A helical minibinder against a nucleic acid-binding protein

The surface covered by this binder belonged to a nucleic acid-binding protein. It combined a helical patch rich in leucine and alanine, a neighboring proline-containing loop, and a nearby helix bearing a tyrosine. Binding effects were estimated from computed structures, and neither the structures nor the outcomes were tested by experiment.

Target sequence: MVLIVADTSALVSLGTVAGTPPNPLDLLLDSHTAVVPEQVVDELTETASYDDASGEAAQAVLDRRSAFETRSTELDETFPLDDGENAAVTLANDIDAVQLLCDEFNRLALVHASLAETRLVTTPILLTALVRNDAISPDAADEFLAEMSDARSWSSNTYVERAQSTLRQQRDNEQPDPK

Starting binder sequence: SVNFAGMSPDEREKAIQTMADEPELEELLRQYQVNYPKYLEYERQGSAMAAKTDAKMQEILKMMDPLLQRLL

The two are predicted to dock like this:
Amino acid sequence: MVLIVADTSALVSLGTVAGTPPNPLDLLLDSHTAVVPEQVVDELTETASYDDASGEAAQAVLDRRSAFETRSTELDETFPLDDGENAAVTLANDIDAVQLLCDEFNRLALVHASLAETRLVTTPILLTALVRNDAISPDAADEFLAEMSDARSWSSNTYVERAQSTLRQQRDNEQPDPK
Amino acid sequence: SVNFAGMSPDEREKAIQTMADEPELEELLRQYQVNYPKYLEYERQGSAMAAKTDAKMQEILKMMDPLLQRLL
């Protein structure tokens, strides 16, 4: 299975739509070997202490803690990243993770540049990959993306818009003769 | 070192764009990394230069975004 590290931003995104399977969080945990820095678990735990939608999302991720590994990591002071981002990048580099899942859209270029061999993935991109692998339909992915976007306030987000365009192409390819 | 002969037209176009974008992305990162320790020091000093340096760094990030999206 593909080795993936996830940061707090991406896990909270997935937590907003984590309910009855199938959902993207459970599909990810079933198809990947997920590893999470202790810093991220601490951030999820603090987020879950708040009585709001983000707290509910963080709690949904923590309810699934048995499905991912937690590891200690040291921060790399040479990275121009916040502690959570730094911990996730440092862990991904240390264990040679195939992917890093991260939704820090304002800082993705810095995350990308700090990764040695690991491929950067966002949760919108993950949804397109789940459709490509026939794990969910394009319509289901559109619905998940819309719910995540509402919960995370992703208005005018060009990464989300690009994923929406990809999902439209994937739907058109499955039904090239619309009724 | 890139072999175009085995690629479809779409694959070839993406490969060319990625090659062109990667050096520019690396240069923008270098510019960001020059400014980042200056920003941290100005912020510690309470210097008015902290705000100017932050604005430069944010502009560099905005320039990096469209290049990054082509790679993702």
């Amino acid at each position: 299975m593909v080795l993936i590290v996830a940061d707090t931003s991406a896990l909270v995104s997935l937590g907003t739509v984590a309910g009855t399977p199938p959902n993207p969080l459970d599909l990810l945990l079933d198809s990947h070997t997920a590893v999470v820095p202790e810093q991220v678990v601490d951030e999820l735990t603090e987020t879950a202490s708040y009585d709001d939608a983000s707290g509910e999302a963080a709690q949904a991720v923590l309810d699934r803690r048995s499905a991912f590994e937690t590891r200690s990591t040291e921060l790399d002071e040479t990275f121009p990243l916040d502690d959570g981002e730094n911990a996730a990048v440092t862990l991904a580099n240390d264990i040679d993770a195939v992917q890093l899942l991260c939704d820090e859209f304002n800082r993705l270029a810095l995350v990308h540049a700090s990764l040695a061999e690991t491929r950067l993935v966002t949760t919108p991109i993950l949804l397109t990959a789940l459709v490509r692998n026939d794990a969910i339909s394009p319509d289901a992915a559109d619905e998940f993306l819309a719910e995540m976007s509402d919960a995370r306030s992703w208005s005018s987000n060009t990464y989300v818009e690009r994923a929406q365009s990809t999902l439209r192409q994937q739907r058109d390819n499955e039904q090239p003769d619309p009724k | 070192s890139v072999n175009f002969a085995g690629m479809s037209p779409d694959e070839r176009e993406k490969a060319i764009q990625t090659m062109a974008d990667e050096p520019e992305l690396e240069e923008l990162l270098r510019q960001y990394q020059v400014n980042y320790p200056k920003y941290l020091e100005y912020e510690r000093q309470g210097s008015a230069m902290a705000a100017k340096t932050d604005a430069k760094m944010q502009e560099i990030l905005k320039m990096m975004d469209p290049l990054l999206q082509r790679l993702l």

At the outset, the binder's first helix set Leu29 against the target's Ala113, and Tyr32 and Tyr36 against its Pro80. The second helix laid Leu61, Met64 and Leu68 along the target's helical patch, while the binder's Asp65 and Gln69 hydrogen-bonded to the target's Tyr159 and Thr158, respectively. Each variant was compared with the working design, the best obtained up to that point.

The swap E26A left predicted binding unchanged relative to the starting design. Neither glutamate nor alanine at this position in the binder's first helix made steady contact with the target, and the swap was not kept.

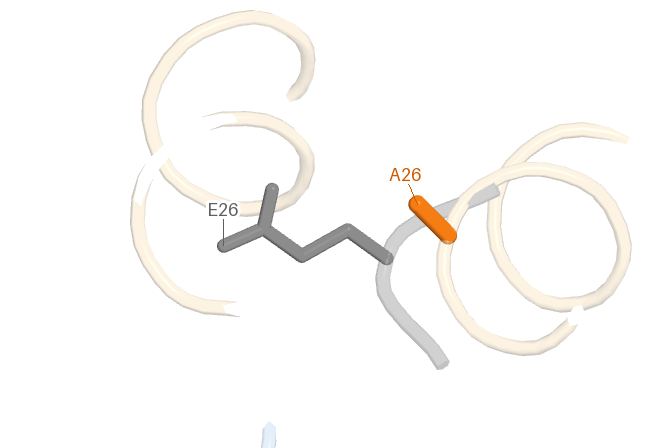
E26A, with the old side chain in gray and the new one in orange; target residues, blue in these close-ups, are too distant to appear here. Throughout, dashed lines are the polar contacts of just the one model drawn; the description keeps to bonds found in a majority of the models.

Where A20E was made, predicted affinity was preserved. The new glutamate, also in the first helix, found no lasting partner on the target, just as the alanine had found none. Ala20 stayed.

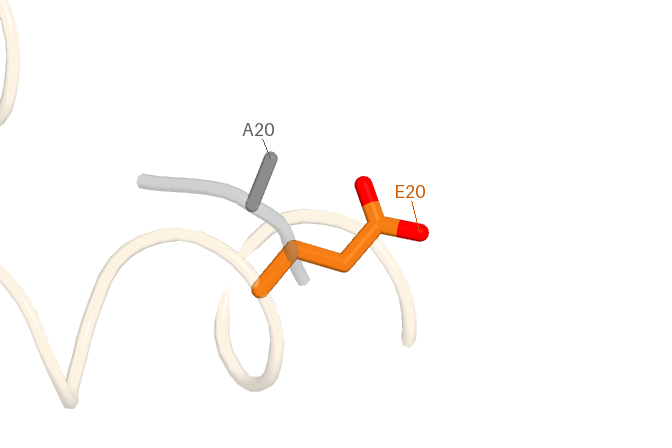
A20E, with no target residue near enough to draw.

The pair L29T/M63K stabilized the modeled complex and gave a new working design. In the first helix, Leu29 had rested on the target's Ala113, whereas Thr29 lay against the target's His112 and hydrogen-bonded to it. A small hydroxyl-bearing side chain suits a histidine, whose ring can donate or accept such a bond. Position 63, in the second helix, had no steady target contact before or after. The new bond was a plausible source of the gain, but the binder also adopted a different pose, and neither swap was tested alone.

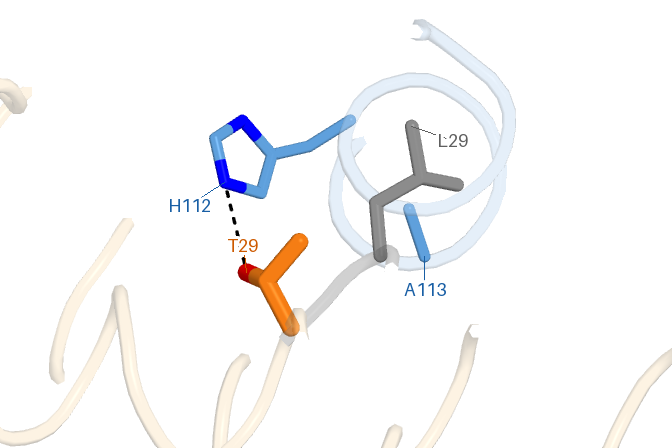
L29T beside target His112 and Ala113, with the old binder laid onto the new pose.

With L68P/L71M, predicted binding was greatly weakened relative to the working design, and the binder could no longer be placed reliably. Its Leu68 had nestled among the target's Leu108, Ala109 and His112, while its Leu71 only grazed the target's Ile125. Proline lacks the backbone hydrogen a helix needs, so it probably disrupted the second helix as well as removing a nonpolar anchor, although the methionine's share was not separated. Both leucines were retained.

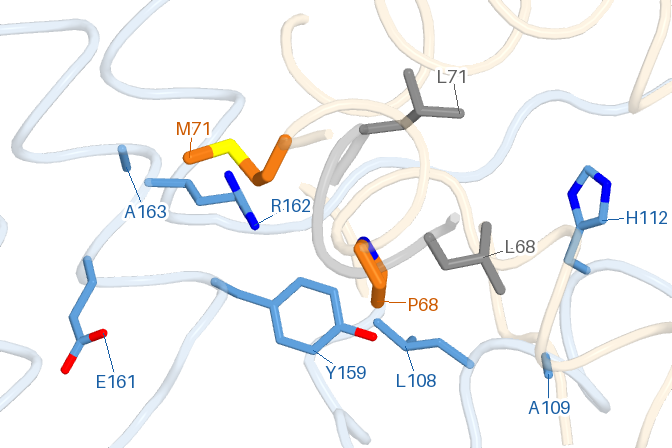
L68P/L71M laid onto the earlier pose, with target residues including Leu108, Ala109, His112 and Tyr159.

Where L72V was made, expected affinity held about level. The binder's terminal leucine had touched the target's Leu108, Leu120, Thr122 and Tyr159, and its backbone had hydrogen-bonded to Thr122. The shorter valine lost Leu108 and that bond but kept the other contacts, apparently enough for this largely nonpolar site. The pose shifted, also bringing the binder's Arg12 against the like-charged Arg132 of the target. Leu72 remained.

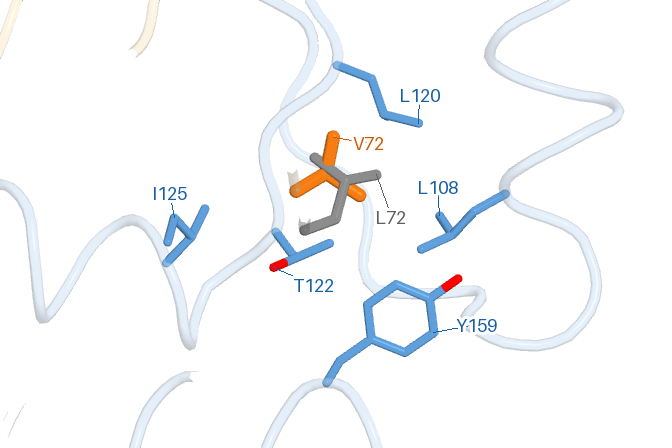
L72V among target Leu108, Leu120, Thr122, Ile125 and Tyr159.

R12Q left the modeled complex about as stable as before and was not adopted. Arg12, in the binder's first helix, had merely brushed the target's Met1 and Val2, so little was given up when glutamine made no steady contact.

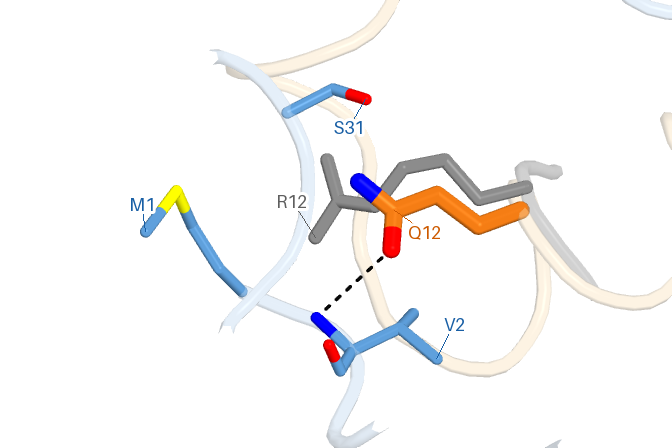
R12Q near target Met1, Val2 and Ser31.

For F4L/Y36I, the prediction was weaker binding, and the pair was set aside. Phe4, in the binder's opening loop, had lain against the target's Ser31, His32, Leu130 and Asn133; leucine met Arg132 instead. Tyr36, in the first helix, had hydrogen-bonded to the target's Thr78 and leaned on its Phe79. Isoleucine, with neither a ring nor a polar group, kept no steady contact. The binder's Gln69 and Arg70 also lost hold of the target's Arg162. Either swap, or both, could have been responsible.

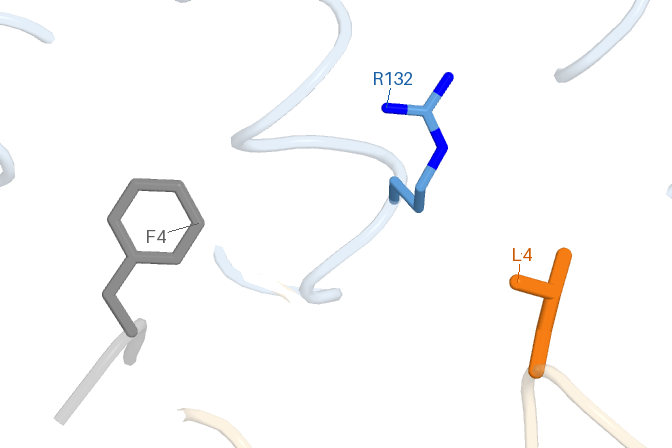
F4L beside target Arg132, with the old binder laid onto the new pose.

Where Y32W/L61W was introduced, predicted affinity fell steeply and no dependable binding arrangement emerged. The binder's Tyr32 had rested on the target's Ala113, and its Leu61 on the target's Ala109 and Leu110. Two bulky indole rings may have been more than this closely fitted patch could accommodate, though neither was examined alone. The working design stood.

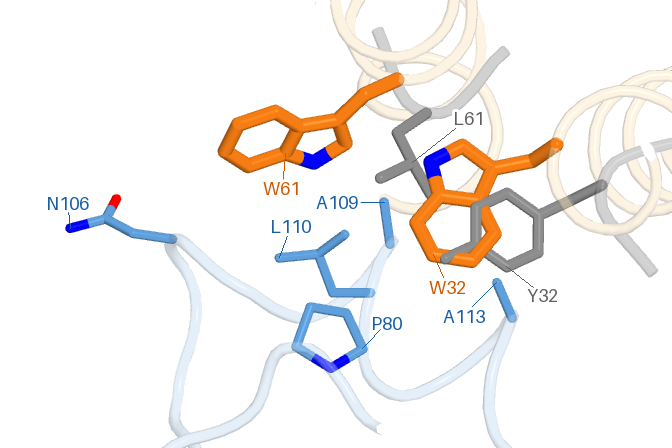
Y32W/L61W near target Pro80, Asn106, Ala109, Leu110 and Ala113.

Y32R destabilized the modeled complex and was discarded. In place of the tyrosine's contact with the target's Ala113, arginine only skimmed Pro80, Leu110 and Ala113, nonpolar residues that offer a charge nothing to pair with. The pose shifted, and the binder's Glu26 gained a hydrogen bond to the target's His112 while its Thr29 reached Ala113. However, binder residues Tyr36 and Leu40 lost their interactions with the target's Thr78, and Ile16 left the target's Ala129. The tyrosine ring seemed to help seat the first helix.

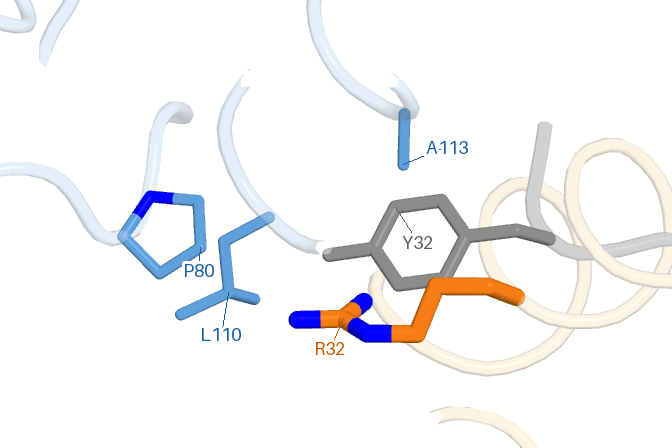
Y32R facing target Pro80, Leu110 and Ala113.

With I16E, predicted binding improved, and this variant became the working design. Ile16, in the first helix, had touched the target's Gln99, Val121 and Ala129, whereas glutamate had no steady partner. The pose shifted, and the backbone hydrogen bond from the binder's Leu72 to the target's Thr122 disappeared. These lost contacts did not explain the gain.

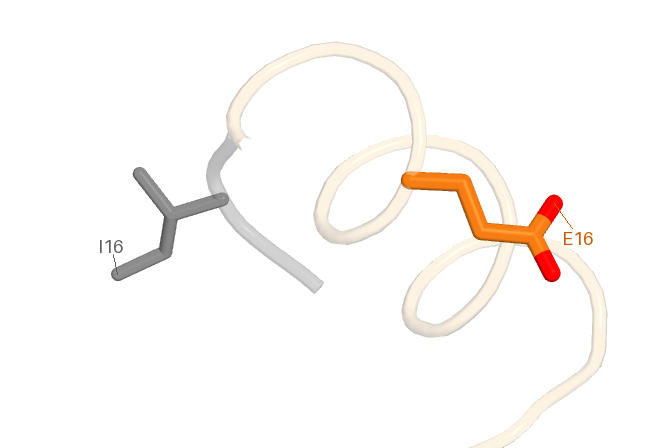
I16E, with the old binder laid onto the new pose and no target residue near enough to draw.

Where L40P was made, computed affinity dropped sharply. The binder's Leu40 had rested against the target's Thr78, and proline did not. The binder's Tyr36, a helical turn away, also lost its hydrogen bond to Thr78 and met the target's Pro80. Proline probably distorted this part of the first helix, loosening its hold on the target loop. Leu40 was retained.

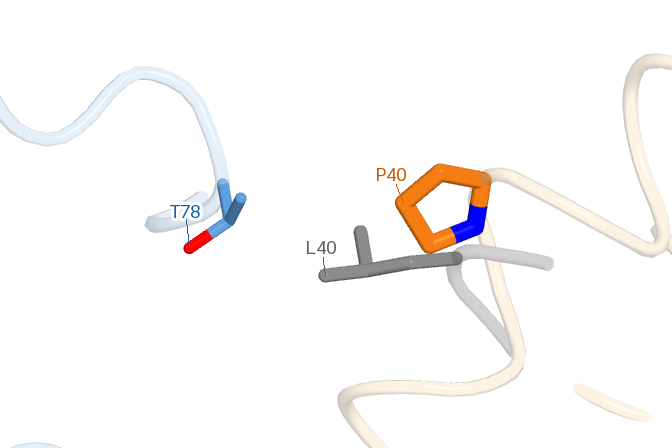
L40P beside target Thr78.

Y36H stabilized the predicted complex and was carried forward. The binder's tyrosine had hydrogen-bonded to the target's Thr78 and leaned on Phe79. Histidine bonded to the backbone of Thr78 and lay against that same residue. Its shorter ring may have placed a polar group at a better distance from the loop's exposed main chain. This reading also fitted the earlier isoleucine, which could offer no such bond.

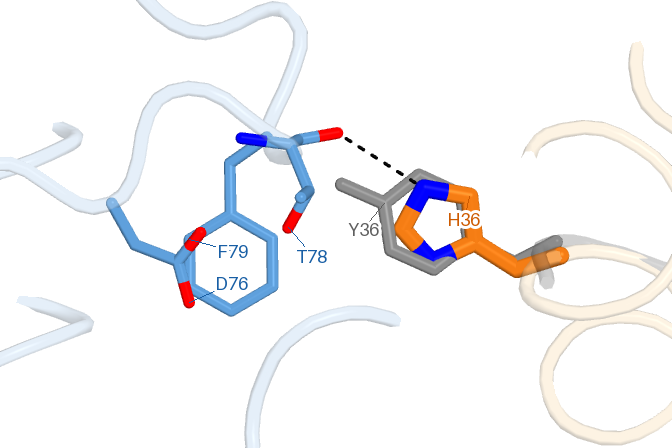
Y36H near target Asp76, Thr78 and Phe79.

E26A, now made in this working design, left predicted binding unchanged. Position 26 again lacked steady target contact with either side chain. A hydrogen bond from the binder's Gln33 to the backbone of the target's Leu115 was lost without evident cost. Glu26 stayed.

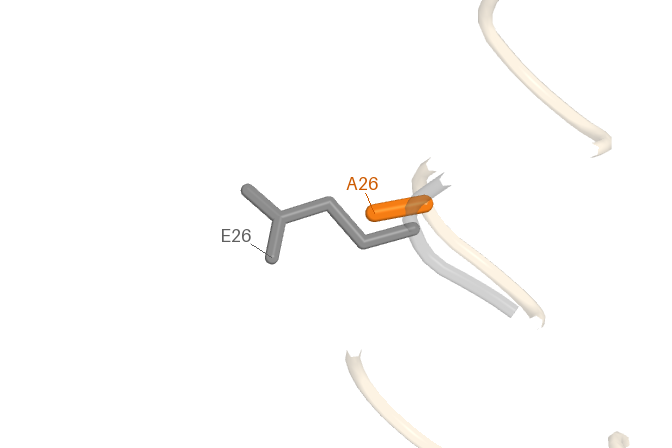
E26A, with no target residue close enough to be shown.

Where D65T was made, expected affinity was maintained. In the working design, the second helix's Asp65 no longer had its initial hydrogen bond and only grazed the target's Ala109 and Tyr159. Threonine did the same, suggesting that the charge mattered little. The binder's Met64 gained contact with the target's Ala113, but the swap was not kept.

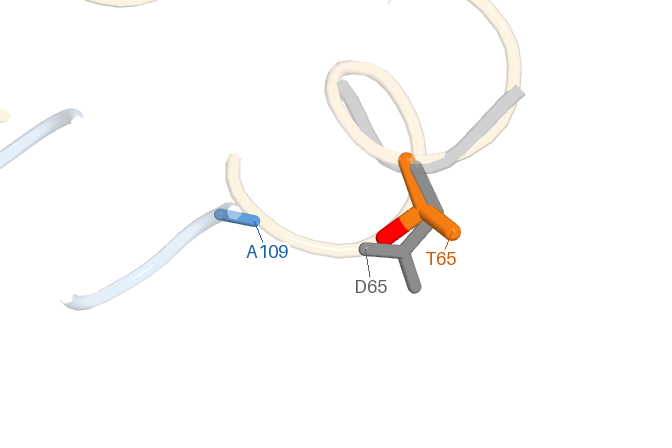
D65T beside target Ala109.

E27R/L40V left the stability of the modeled complex essentially unaltered and was not adopted. Position 27, in the first helix, made no steady target contact with either charge. Valine at position 40 still met the target's Thr78, although the binder's Leu72 lost contact with the target's Thr122. Tolerance of a smaller side chain here supported the inference that proline had harmed the helix itself.

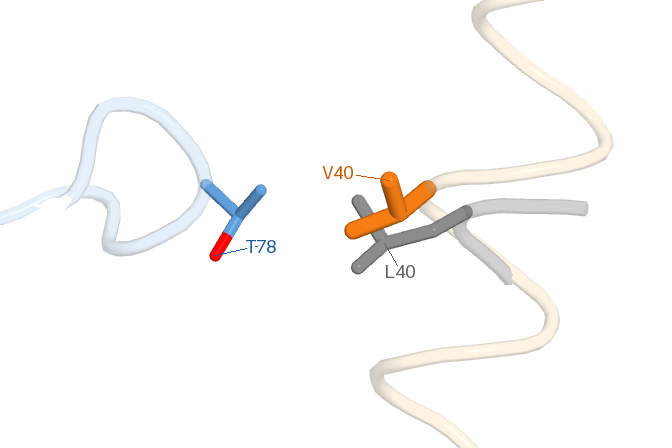
L40V beside target Thr78.

For A5E, predicted binding was about the same as for the working design. Neither side chain at this position in the binder's opening loop engaged the target steadily. The contact between the binder's Leu72 and the target's Thr122 again lapsed at no apparent cost, and Ala5 remained.

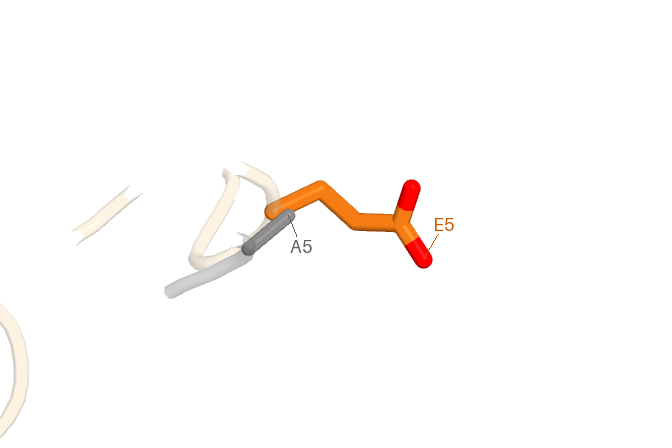
A5E, with no target residue within drawing range.

The best design overall carried I16E/L29T/Y36H/M63K. It was predicted to bind far better than the starting design, with a confidently modeled interface.

Final binder sequence: SVNFAGMSPDEREKAEQTMADEPELEELTRQYQVNHPKYLEYERQGSAMAAKTDAKMQEILKKMDPLLQRLL

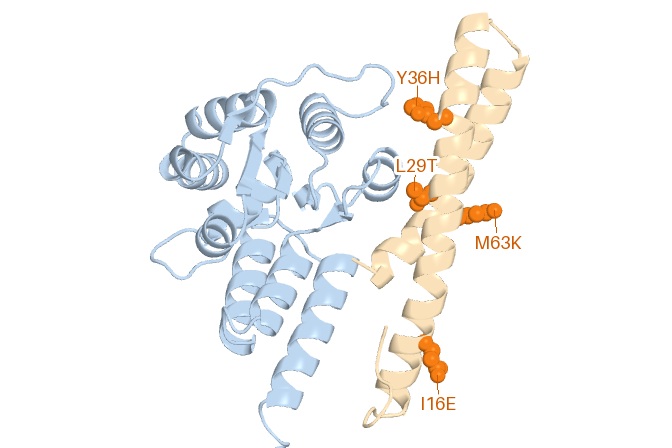
The whole final complex, with the target in pale blue, the binder in pale orange and side chains that differ from the start as orange spheres.

The predictions favored a nonpolar core flanked by well-placed hydrogen bonds. Binder residues Leu61, Met64 and Leu68 covered the target helix from Leu108 to His112, and Tyr32 covered Ala113. Leucine or valine at binder position 72 served against the target's Leu120 and Tyr159, while the binder's Gln69 and Arg70 reached the target's Thr158, Tyr159 and Arg162. Along the first helix, the models favored a small hydrogen-bonding residue at 29 for the target's His112, a preference seen only alongside M63K. They also favored histidine at 36 for the backbone of the target's Thr78, with an aliphatic side chain at 40 beside it. Glutamate was preferred to isoleucine at 16 for reasons that remained unclear, and the swaps at 5, 12, 20, 26, 27 and 65 made little difference. The changes to avoid, by these predictions, were proline in the contacting helices, arginine at 32, paired tryptophans at 32 and 61, and the combined loss of the aromatic rings at 4 and 36.